The target is an AlpA family phage regulatory protein from Pseudomonadota, possibly one domain of it: MPFHLPPPTNLDTLPNGCLIPVRDVARYTGIAIPTIWRWSASGRFPRAIRIGSRCTRWRIHEVRAWISDPTGWGTPHATEDSQ

The starting binder is an antibody Fv, a paired heavy-chain and light-chain variable domain: VH: EVKLHQSGAELVNPGASVKISCKAPGYTFTNSDMEWVKQRPGHGLEWIGEIFPGNGDTNYNEKFKDKATFTADTSSNTAYMQLSSLTSDDSAVYYCAKFYEGYWGQGTTVTVSS VL: DIELTQSPSSMYASLGERVTITCKASQDIDDILNWFQQKPGKSPKTLIYHADFLDDGVPSRFSGSGSGQDYSLIISSLEFEDMGIYYCLQDLSVPLTFGGGTKLELK

Folding the sequences together gives this model.
């Protein structure tokens, strides 16, 4: 059988409108979980969206945009370094 | 360095109340929960509860529901925990923390005299 | 409430030794388990989020593993500065609960 699909690649196949939890953000970006929270708060990463009590998500399309240009995120005048 | 700055140690009489403050950087204050934690010698760490400063929502550990009250002042980026009707069991070090960012205050020692 | 049972409650280990500390949850917590280190006289410090995500700046000799109800913190080669008390925390449901702690002392 030449047609064996792997299980769907979860994060790469998600529509741009999807919200993802911090664990999936970490898998997708390779960023440590606390760093995702710190950078979201400081504007270096897409902002977290609180959708309910103890329930916070990120828009996957913003995470994808960040991956394309991490040093340019948040402002046209941001430095090229993310440190 | 310490990202959360707590008020100083308290020596108080039984039956009194204390209010512990915890100041956070403004950029993070409203973006995640502020947690409160108790530590007594020999008892490890206990979660007291949390407040989300962005909207004032709280969750209390049932054990502390009649003991602790949380508030937040977004104009000063300061969270508060009031402990009421103090007894010797309330003598402890109290921490504020933002678990998600990994920020911890330096701790506030409360000593309830006999 | 979700109970976390840490083992051992205390231990002695030699420099360079591999150390394993366990945390058993009373129910499945979906890997939403954090590990903290507290050195004498200091505030706790977060080492690991969600079972195995090491925080930036934590030495690579630290690692986490486990799933479901059974989790471990591993120090591959013990250093002098690793002395202290280690706590696990479940962050799945309110009330959040800590394990009882593991005191790690050097021989």
């Amino acid at each position: 059988m030449p047609f064996h699909l792997p299980p769907p690649t979860n994060l790469d196949t998600l529509p741009n409108g999807c919200l993802i939890p911090v664990r999936d953000v970490a898998r997708y970006t390779g960023i440590a979980i606390p760093t995702i929270w710190r950078w979201s708060a400081s504007g270096r990463f897409p902002r977290a969206i609180r959708i309910g009590s103890r329930c916070t998500r990120w828009r996957i399309h913003e995470v994808r945009a960040w991956i394309s240009d991490p040093t340019g995120w948040g402002t046209p005048h941001a430095t090229e370094d993310s440190q | 360095e310490v990202k959360l700055h707590q008020s100083g140690a308290e020596l108080v009489n039984p039956g009194a109340s204390v209010k512990i403050s915890c100041k956070a950087p403004g950029y993070t204050f409203t973006n995640s929960d502020m947690e409160w934690v108790k530590q007594r010698p020999g008892h490890g760490l206990e979660w007291i509860g949390e407040i989300f400063p962005g909207n004032g929502d709280t969750n209390y550990n049932e054990k502390f529901k009649d003991k602790a009250t949380f508030t937040a002042d977004t104009s000063s980026n300061t969270a508060y925990m009031q402990l009421s009707s103090l007894t010797s069991d309330d003598s402890a070090v109290y921490y504020c923390a933002k678990f998600y960012e990994g920020y911890w205050g330096q701790g506030t020692t409360v000593t309830v005299s006999s | 409430d979700i109970e976390l049972t840490q083992s051992p409650s205390s231990m002695y280990a030699s420099l360079g030794e591999r150390v394993t500390i366990t945390c058993k949850a009373s129910q499945d917590i979906d890997d939403i388990l954090n590990w903290f280190q507290q050195k004498p006289g200091k505030s706790p410090k977060t080492l690991i989020y969600h079972a195995d995500f090491l925080d930036d700046g934590v030495p690579s000799r630290f690692s986490g593993s486990g799933s479901g109800q059974d989790y471990s913190l591993i120090i591959s080669s013990l250093e002098f500065e690793d002395m202290g008390i280690y706590y696990c925390l479940q962050d799945l449901s309110v009330p959040l609960t800590f394990g009882g702690g593991t005191k790690l002392e050097l021989k």

Every structure and every binding effect described here is computed by a model, and none is a laboratory result. Residues are numbered sequentially along each chain.

The site lies mostly on target helices, with R50 on a strand and R54 in a loop. It mixes positive charge (R23, R38, R50, R54) with a less polar surface around I33, P34, W37 and A41. In the starting model, acidic binder residues pair with the arginines: heavy-chain D33 with R50, heavy-chain E50 and light-chain D91 with R54, light-chain D30 with R23, and light-chain D55 with R38. Aromatic side chains cover much of the rest. Each variant below is compared with the template, the best design so far.

Light-chain D30, in CDR-L1, forms a salt bridge with target R23 and a backbone hydrogen bond to it. What does D30E do, keeping the charge but lengthening the side chain? It is predicted to be tolerated, with no real change, so the template stays as it is. E30 has no steady target contact in the model, so the contacts don't explain the result; perhaps a negative charge near R23 still helps.

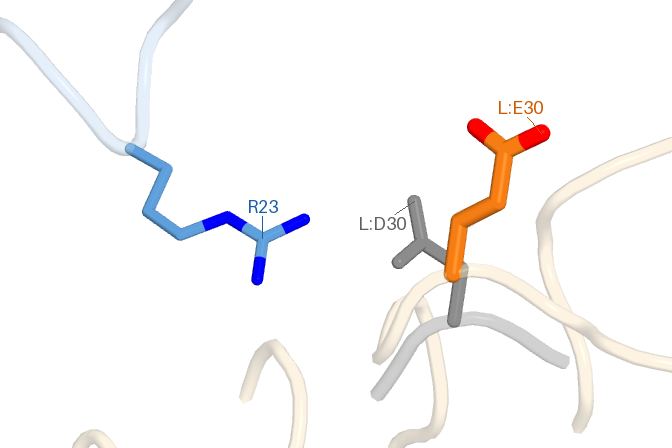
Light-chain D30E, with the old side chain in gray, the new one in orange and target R23 in blue. Dashes in these pictures mark polar contacts in a single prediction; the text counts only contacts that most of the models share.

Light-chain D55, in CDR-L2, packs against target P34 and forms a salt bridge with R38. What if D55K reverses its charge? The substitution is predicted to be severely damaging, and the template is kept. The model no longer settles on a dependable placement for the binder. A likely reason is that lysine and R38 are both positive and repel.

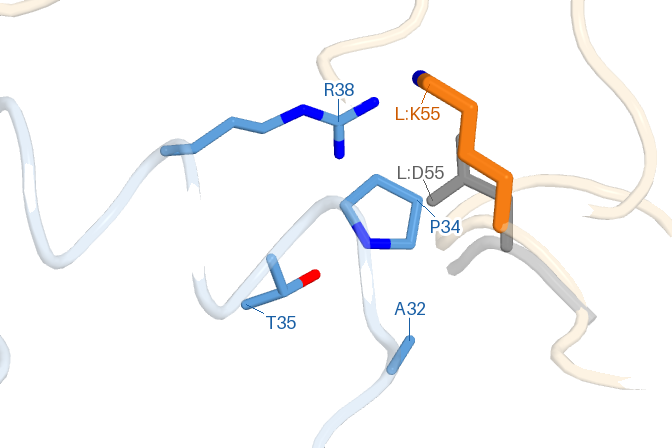
Light-chain D55K laid onto the earlier design's pose, with target A32, P34, T35 and R38.

Next door, light-chain L54 only grazes target A32. Does L54W, a much larger aromatic side chain, change anything? It is predicted to be advantageous, and the template now carries L54W. Yet W54 also only grazes A32. The new contact is elsewhere, a salt bridge between heavy-chain E35 and target R54, and the model doesn't show how the two are linked.

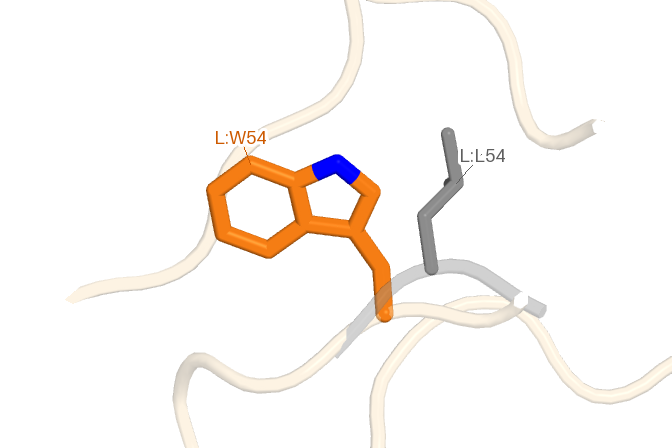
Light-chain L54W, with no target residue close enough to be drawn.

Back at light-chain D30, still bound to target R23 through both its side chain and its backbone, how does D30W fare? This one is predicted to be damaging, and the template is unchanged. W30 keeps the backbone hydrogen bond but loses the salt bridge, probably because tryptophan has no negative charge to offer R23.

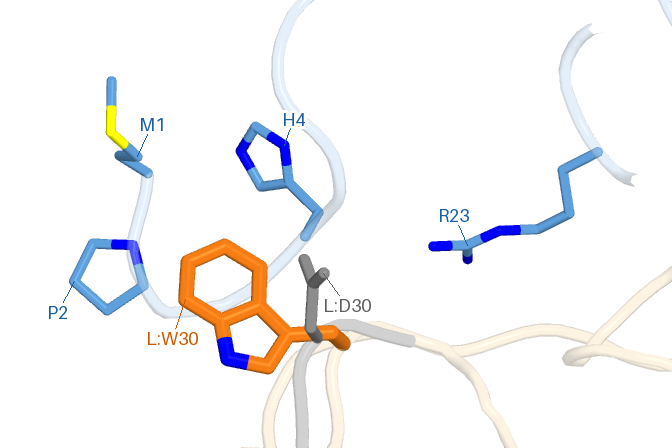
Light-chain D30W, with target M1, P2, H4 and R23.

Heavy-chain Y27, in CDR-H1, packs on target A41 and S42. Does its hydroxyl matter? Y27F removes only that group, and the variant is predicted to be tolerated, ranking level with the template, which stays. F27 packs on the same two residues, suggesting that the ring matters more than the hydroxyl. Two salt bridges elsewhere disappear, heavy-chain E35 with R54 and light-chain D31 with R23, without a clear predicted cost.

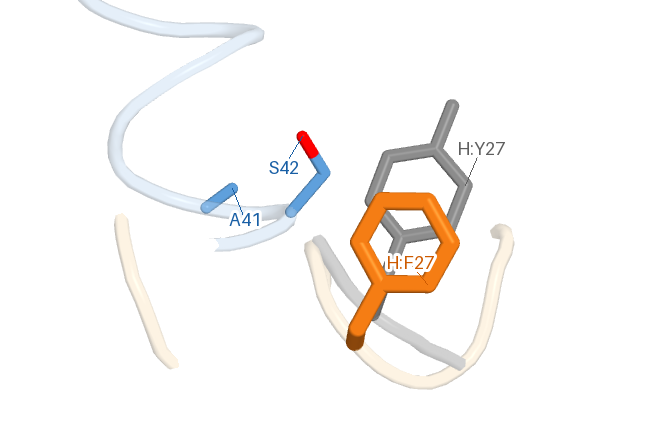
Heavy-chain Y27F, with target A41 and S42.

Heavy-chain Y100, in CDR-H3, packs on target W37. Is a bigger aromatic better, as in Y100W? It is predicted to be neutral, and the template doesn't change. W100 packs on W37 and also reaches I33, while the salt bridge between heavy-chain E35 and R54 is lost. The gain and the loss may roughly offset each other.

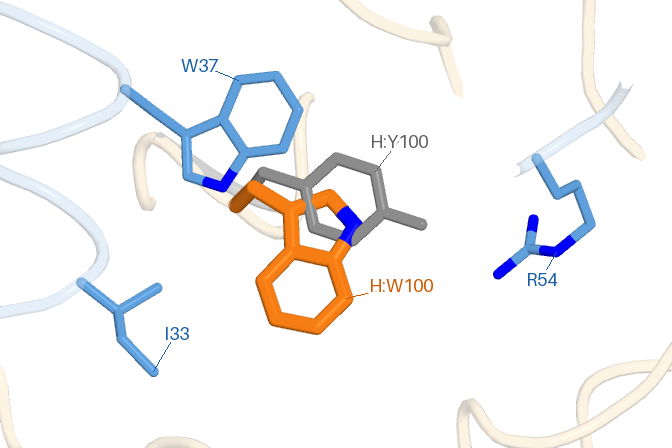
Heavy-chain Y100W, with target I33, W37 and R54.

If heavy-chain Y27 can lose its hydroxyl, can it lose its ring? Y27V puts a small aliphatic side chain where tyrosine packs on target A41 and S42. The prediction is strongly damaging, so tyrosine remains in the template. No dependable placement emerges from the model. Valine probably offers too little surface to replace the aromatic packing.

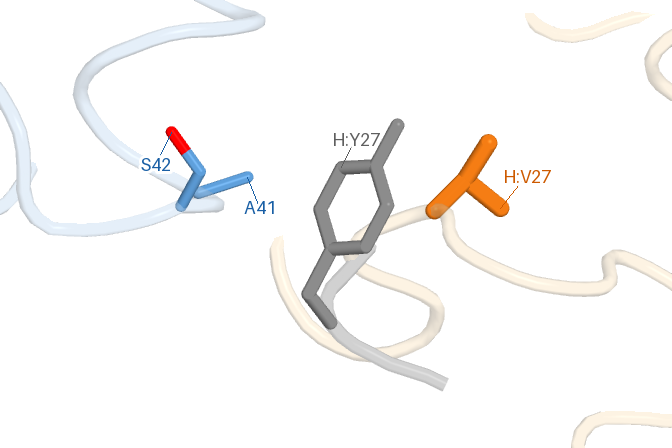
Heavy-chain Y27V laid onto the earlier design's pose, with target A41 and S42.

Heavy-chain Y103, near the end of CDR-H3, packs on target R38. What follows from Y103K? The substitution is predicted to be damaging, and the template is kept. K103 makes no steady target contact, and other contacts go too: heavy-chain E35 with R54, heavy-chain E101 packing on W37, and light-chain D31 with R23. Placing a positive charge near R38 is a plausible cause.

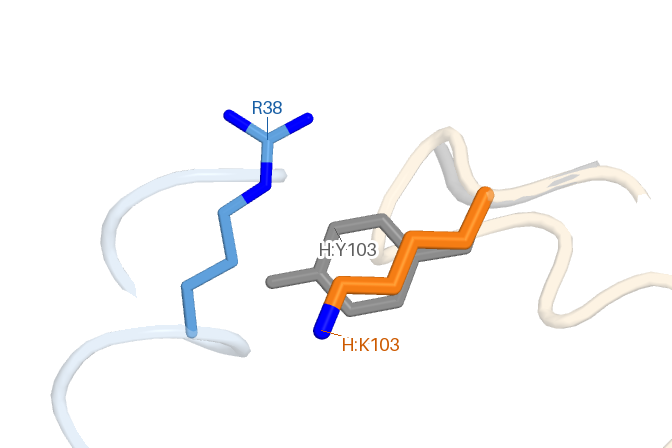
Heavy-chain Y103K, with target R38.

Light-chain D91, in CDR-L3, forms a salt bridge with target R54. Could an aromatic side chain serve there instead, as in D91Y? It is predicted to be highly damaging, leaving the template as it was. The model finds no dependable placement for this variant. Tyrosine is polar but uncharged, so it can't replace the salt bridge.

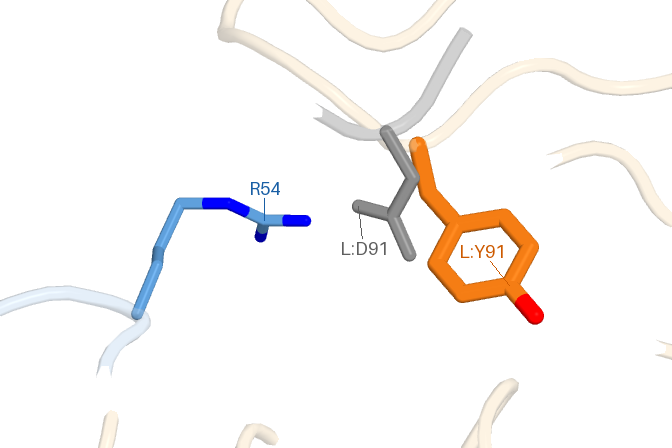
Light-chain D91Y, with target R54.

What about tyrosine at light-chain position 30, where D30 holds target R23 by salt bridge and backbone hydrogen bond? D30Y is predicted to be strongly damaging, and aspartate stays in the template. Y30 has no steady target contact, so both links to R23 are gone. As with tryptophan, the missing negative charge is the likely problem.

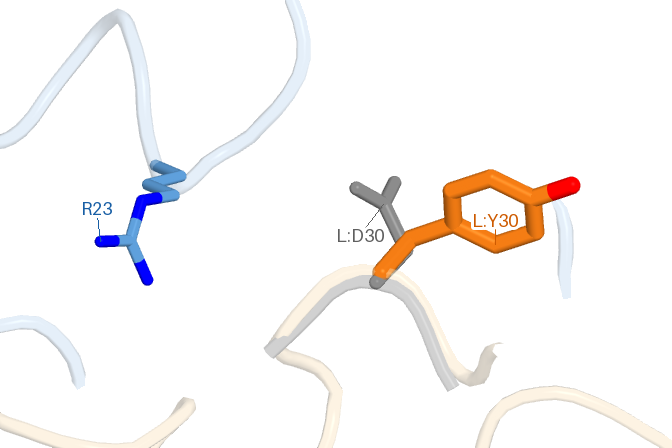
Light-chain D30Y, with target R23.

Heavy-chain E50, in CDR-H2, both packs on target R54 and forms a salt bridge with it. Is the packing enough without the charge? E50L tests this with a greasy side chain of similar size. It is predicted to be severely damaging, and the template holds. The binder has no dependable modelled placement, which fits R54 needing a negative partner here.

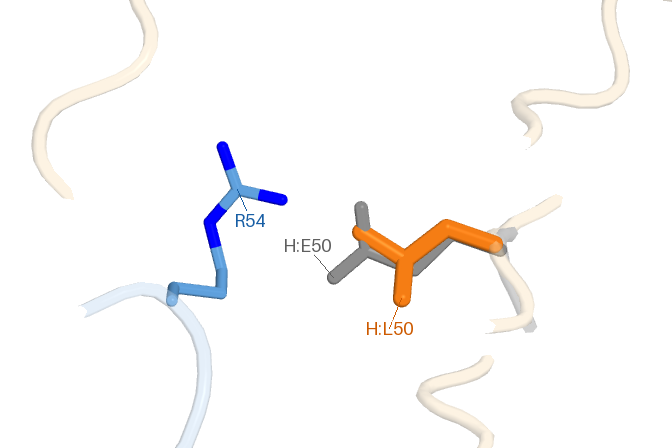
Heavy-chain E50L laid onto the earlier design's pose, with target R54.

Now keep the charge at heavy-chain position 50 but shorten the side chain. How does E50D compare, given that E50 both packs on and pairs with target R54? It is predicted to be advantageous, and the template now carries light-chain L54W and heavy-chain E50D. D50 retains the salt bridge but not the packing, and light-chain D31 loses its salt bridge with R23. Retained charge explains why aspartate is acceptable; the contacts don't show why it is better.

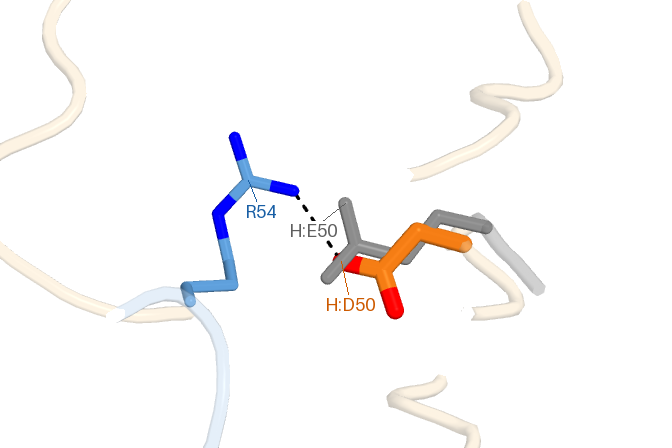
Heavy-chain E50D, with target R54.

Light-chain D56, in CDR-L2, only grazes target A32 and T35 in the current template. Does D56L, which removes its charge, matter? The variant is predicted to be tolerated, about level with the template, which stays. L56 grazes the same two residues. With so little contact on either side of the swap, the side chain may simply have little influence.

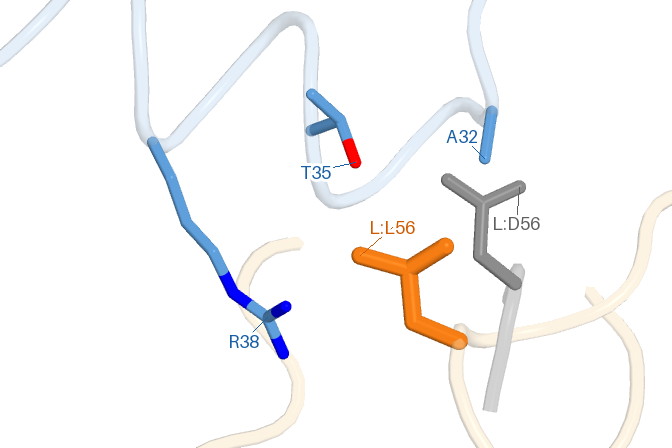
Light-chain D56L, with target A32, T35 and R38.

Can heavy-chain position 100 do without an aromatic ring? Y100 packs on target W37, and Y100P replaces it with a compact, rigid residue. This is predicted to be strongly damaging, and the template is unchanged. P100 has no steady target contact, and the whole pose shifts: heavy-chain Y27 leaves A41 and S42 for R38, heavy-chain S32 leaves W37, and heavy-chain E101 gains a hydrogen bond to W37. Losing the ring's packing is the likeliest cause.

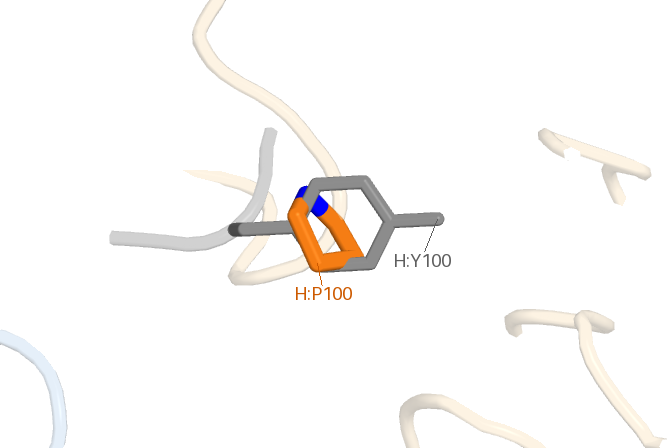
Heavy-chain Y100P, with the old binder laid onto the new pose and no target residue close enough to be drawn.

Would an aliphatic side chain suit light-chain position 30, where D30 has its salt bridge and backbone hydrogen bond with target R23? D30L is predicted to be damaging, and the template keeps aspartate. L30 retains only the backbone hydrogen bond. Light-chain H50 now packs on R23, but that apparently doesn't make up for the lost charge.

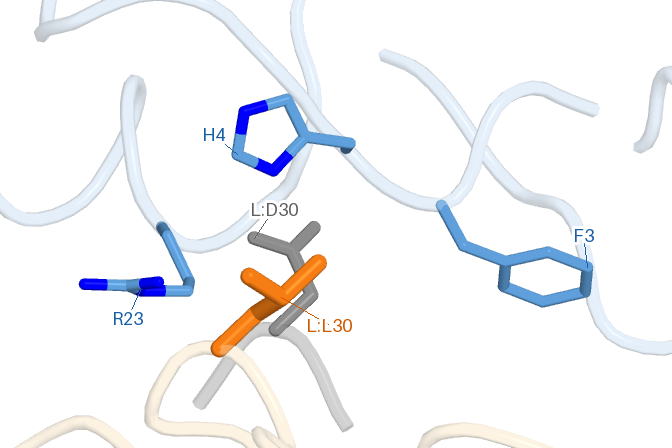
Light-chain D30L, with target F3, H4 and R23.

Finally, what does a small aliphatic residue do at light-chain position 91, where D91 pairs with target R54? D91V is predicted to be damaging, and the template stands. V91 merely grazes R54. Heavy-chain D33 now packs on R54 and heavy-chain Y100 hydrogen-bonds to it, but these contacts seem a poor substitute for the salt bridge.

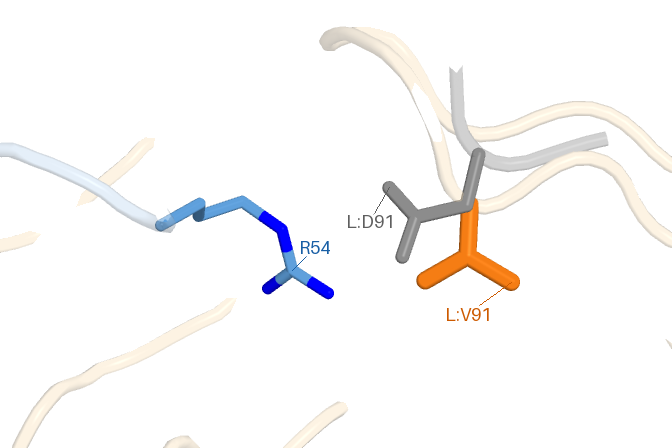
Light-chain D91V, with target R54.

The overall best design therefore carries two substitutions, light-chain L54W and heavy-chain E50D, and is predicted to be far better than the starting binder: VH: EVKLHQSGAELVNPGASVKISCKAPGYTFTNSDMEWVKQRPGHGLEWIGDIFPGNGDTNYNEKFKDKATFTADTSSNTAYMQLSSLTSDDSAVYYCAKFYEGYWGQGTTVTVSS VL: DIELTQSPSSMYASLGERVTITCKASQDIDDILNWFQQKPGKSPKTLIYHADFWDDGVPSRFSGSGSGQDYSLIISSLEFEDMGIYYCLQDLSVPLTFGGGTKLELK

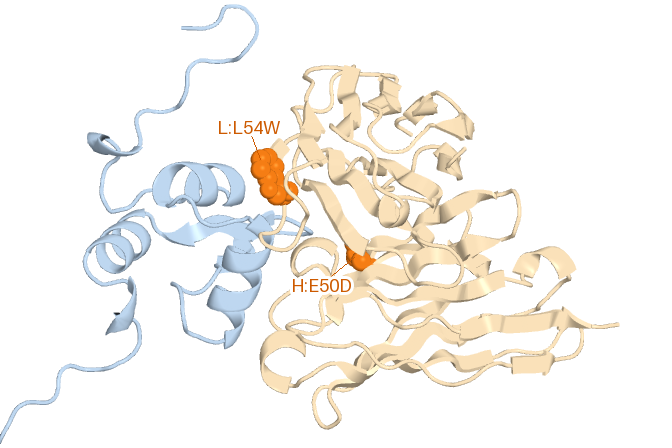
The whole final complex, with the target in pale blue, the binder in pale orange and the side chains that differ from the start as orange spheres.

What does this target want from a binder? Above all, the predictions favor negative charge facing its arginines. Heavy-chain position 50 needs an acid for R54, with aspartate preferred to glutamate and leucine strongly disfavored. Light-chain position 91 favors aspartate for the same arginine, over tyrosine or valine. Light-chain position 30 favors an acid near R23: glutamate is tolerated even without a steady contact, whereas tryptophan, tyrosine and leucine all lose ground. At light-chain position 55, aspartate suits R38 and lysine does not; no other residue is tried there.

The predictions also favor aromatic rings on the less polar surface. Heavy-chain position 27 accepts tyrosine or phenylalanine against A41 and S42, but not valine. Heavy-chain position 100 accepts tyrosine or tryptophan against W37, but not proline. Heavy-chain Y103 is better left alone than changed to lysine beside R38.

Two lessons are looser. Light-chain position 54 gains from tryptophan for reasons the contacts don't reveal, and light-chain position 56 seems free to vary, at least to leucine. The main things to avoid are positive charge near R38, uncharged replacements for the acids that pair with R23 and R54, and the loss of a ring at heavy-chain positions 27 and 100.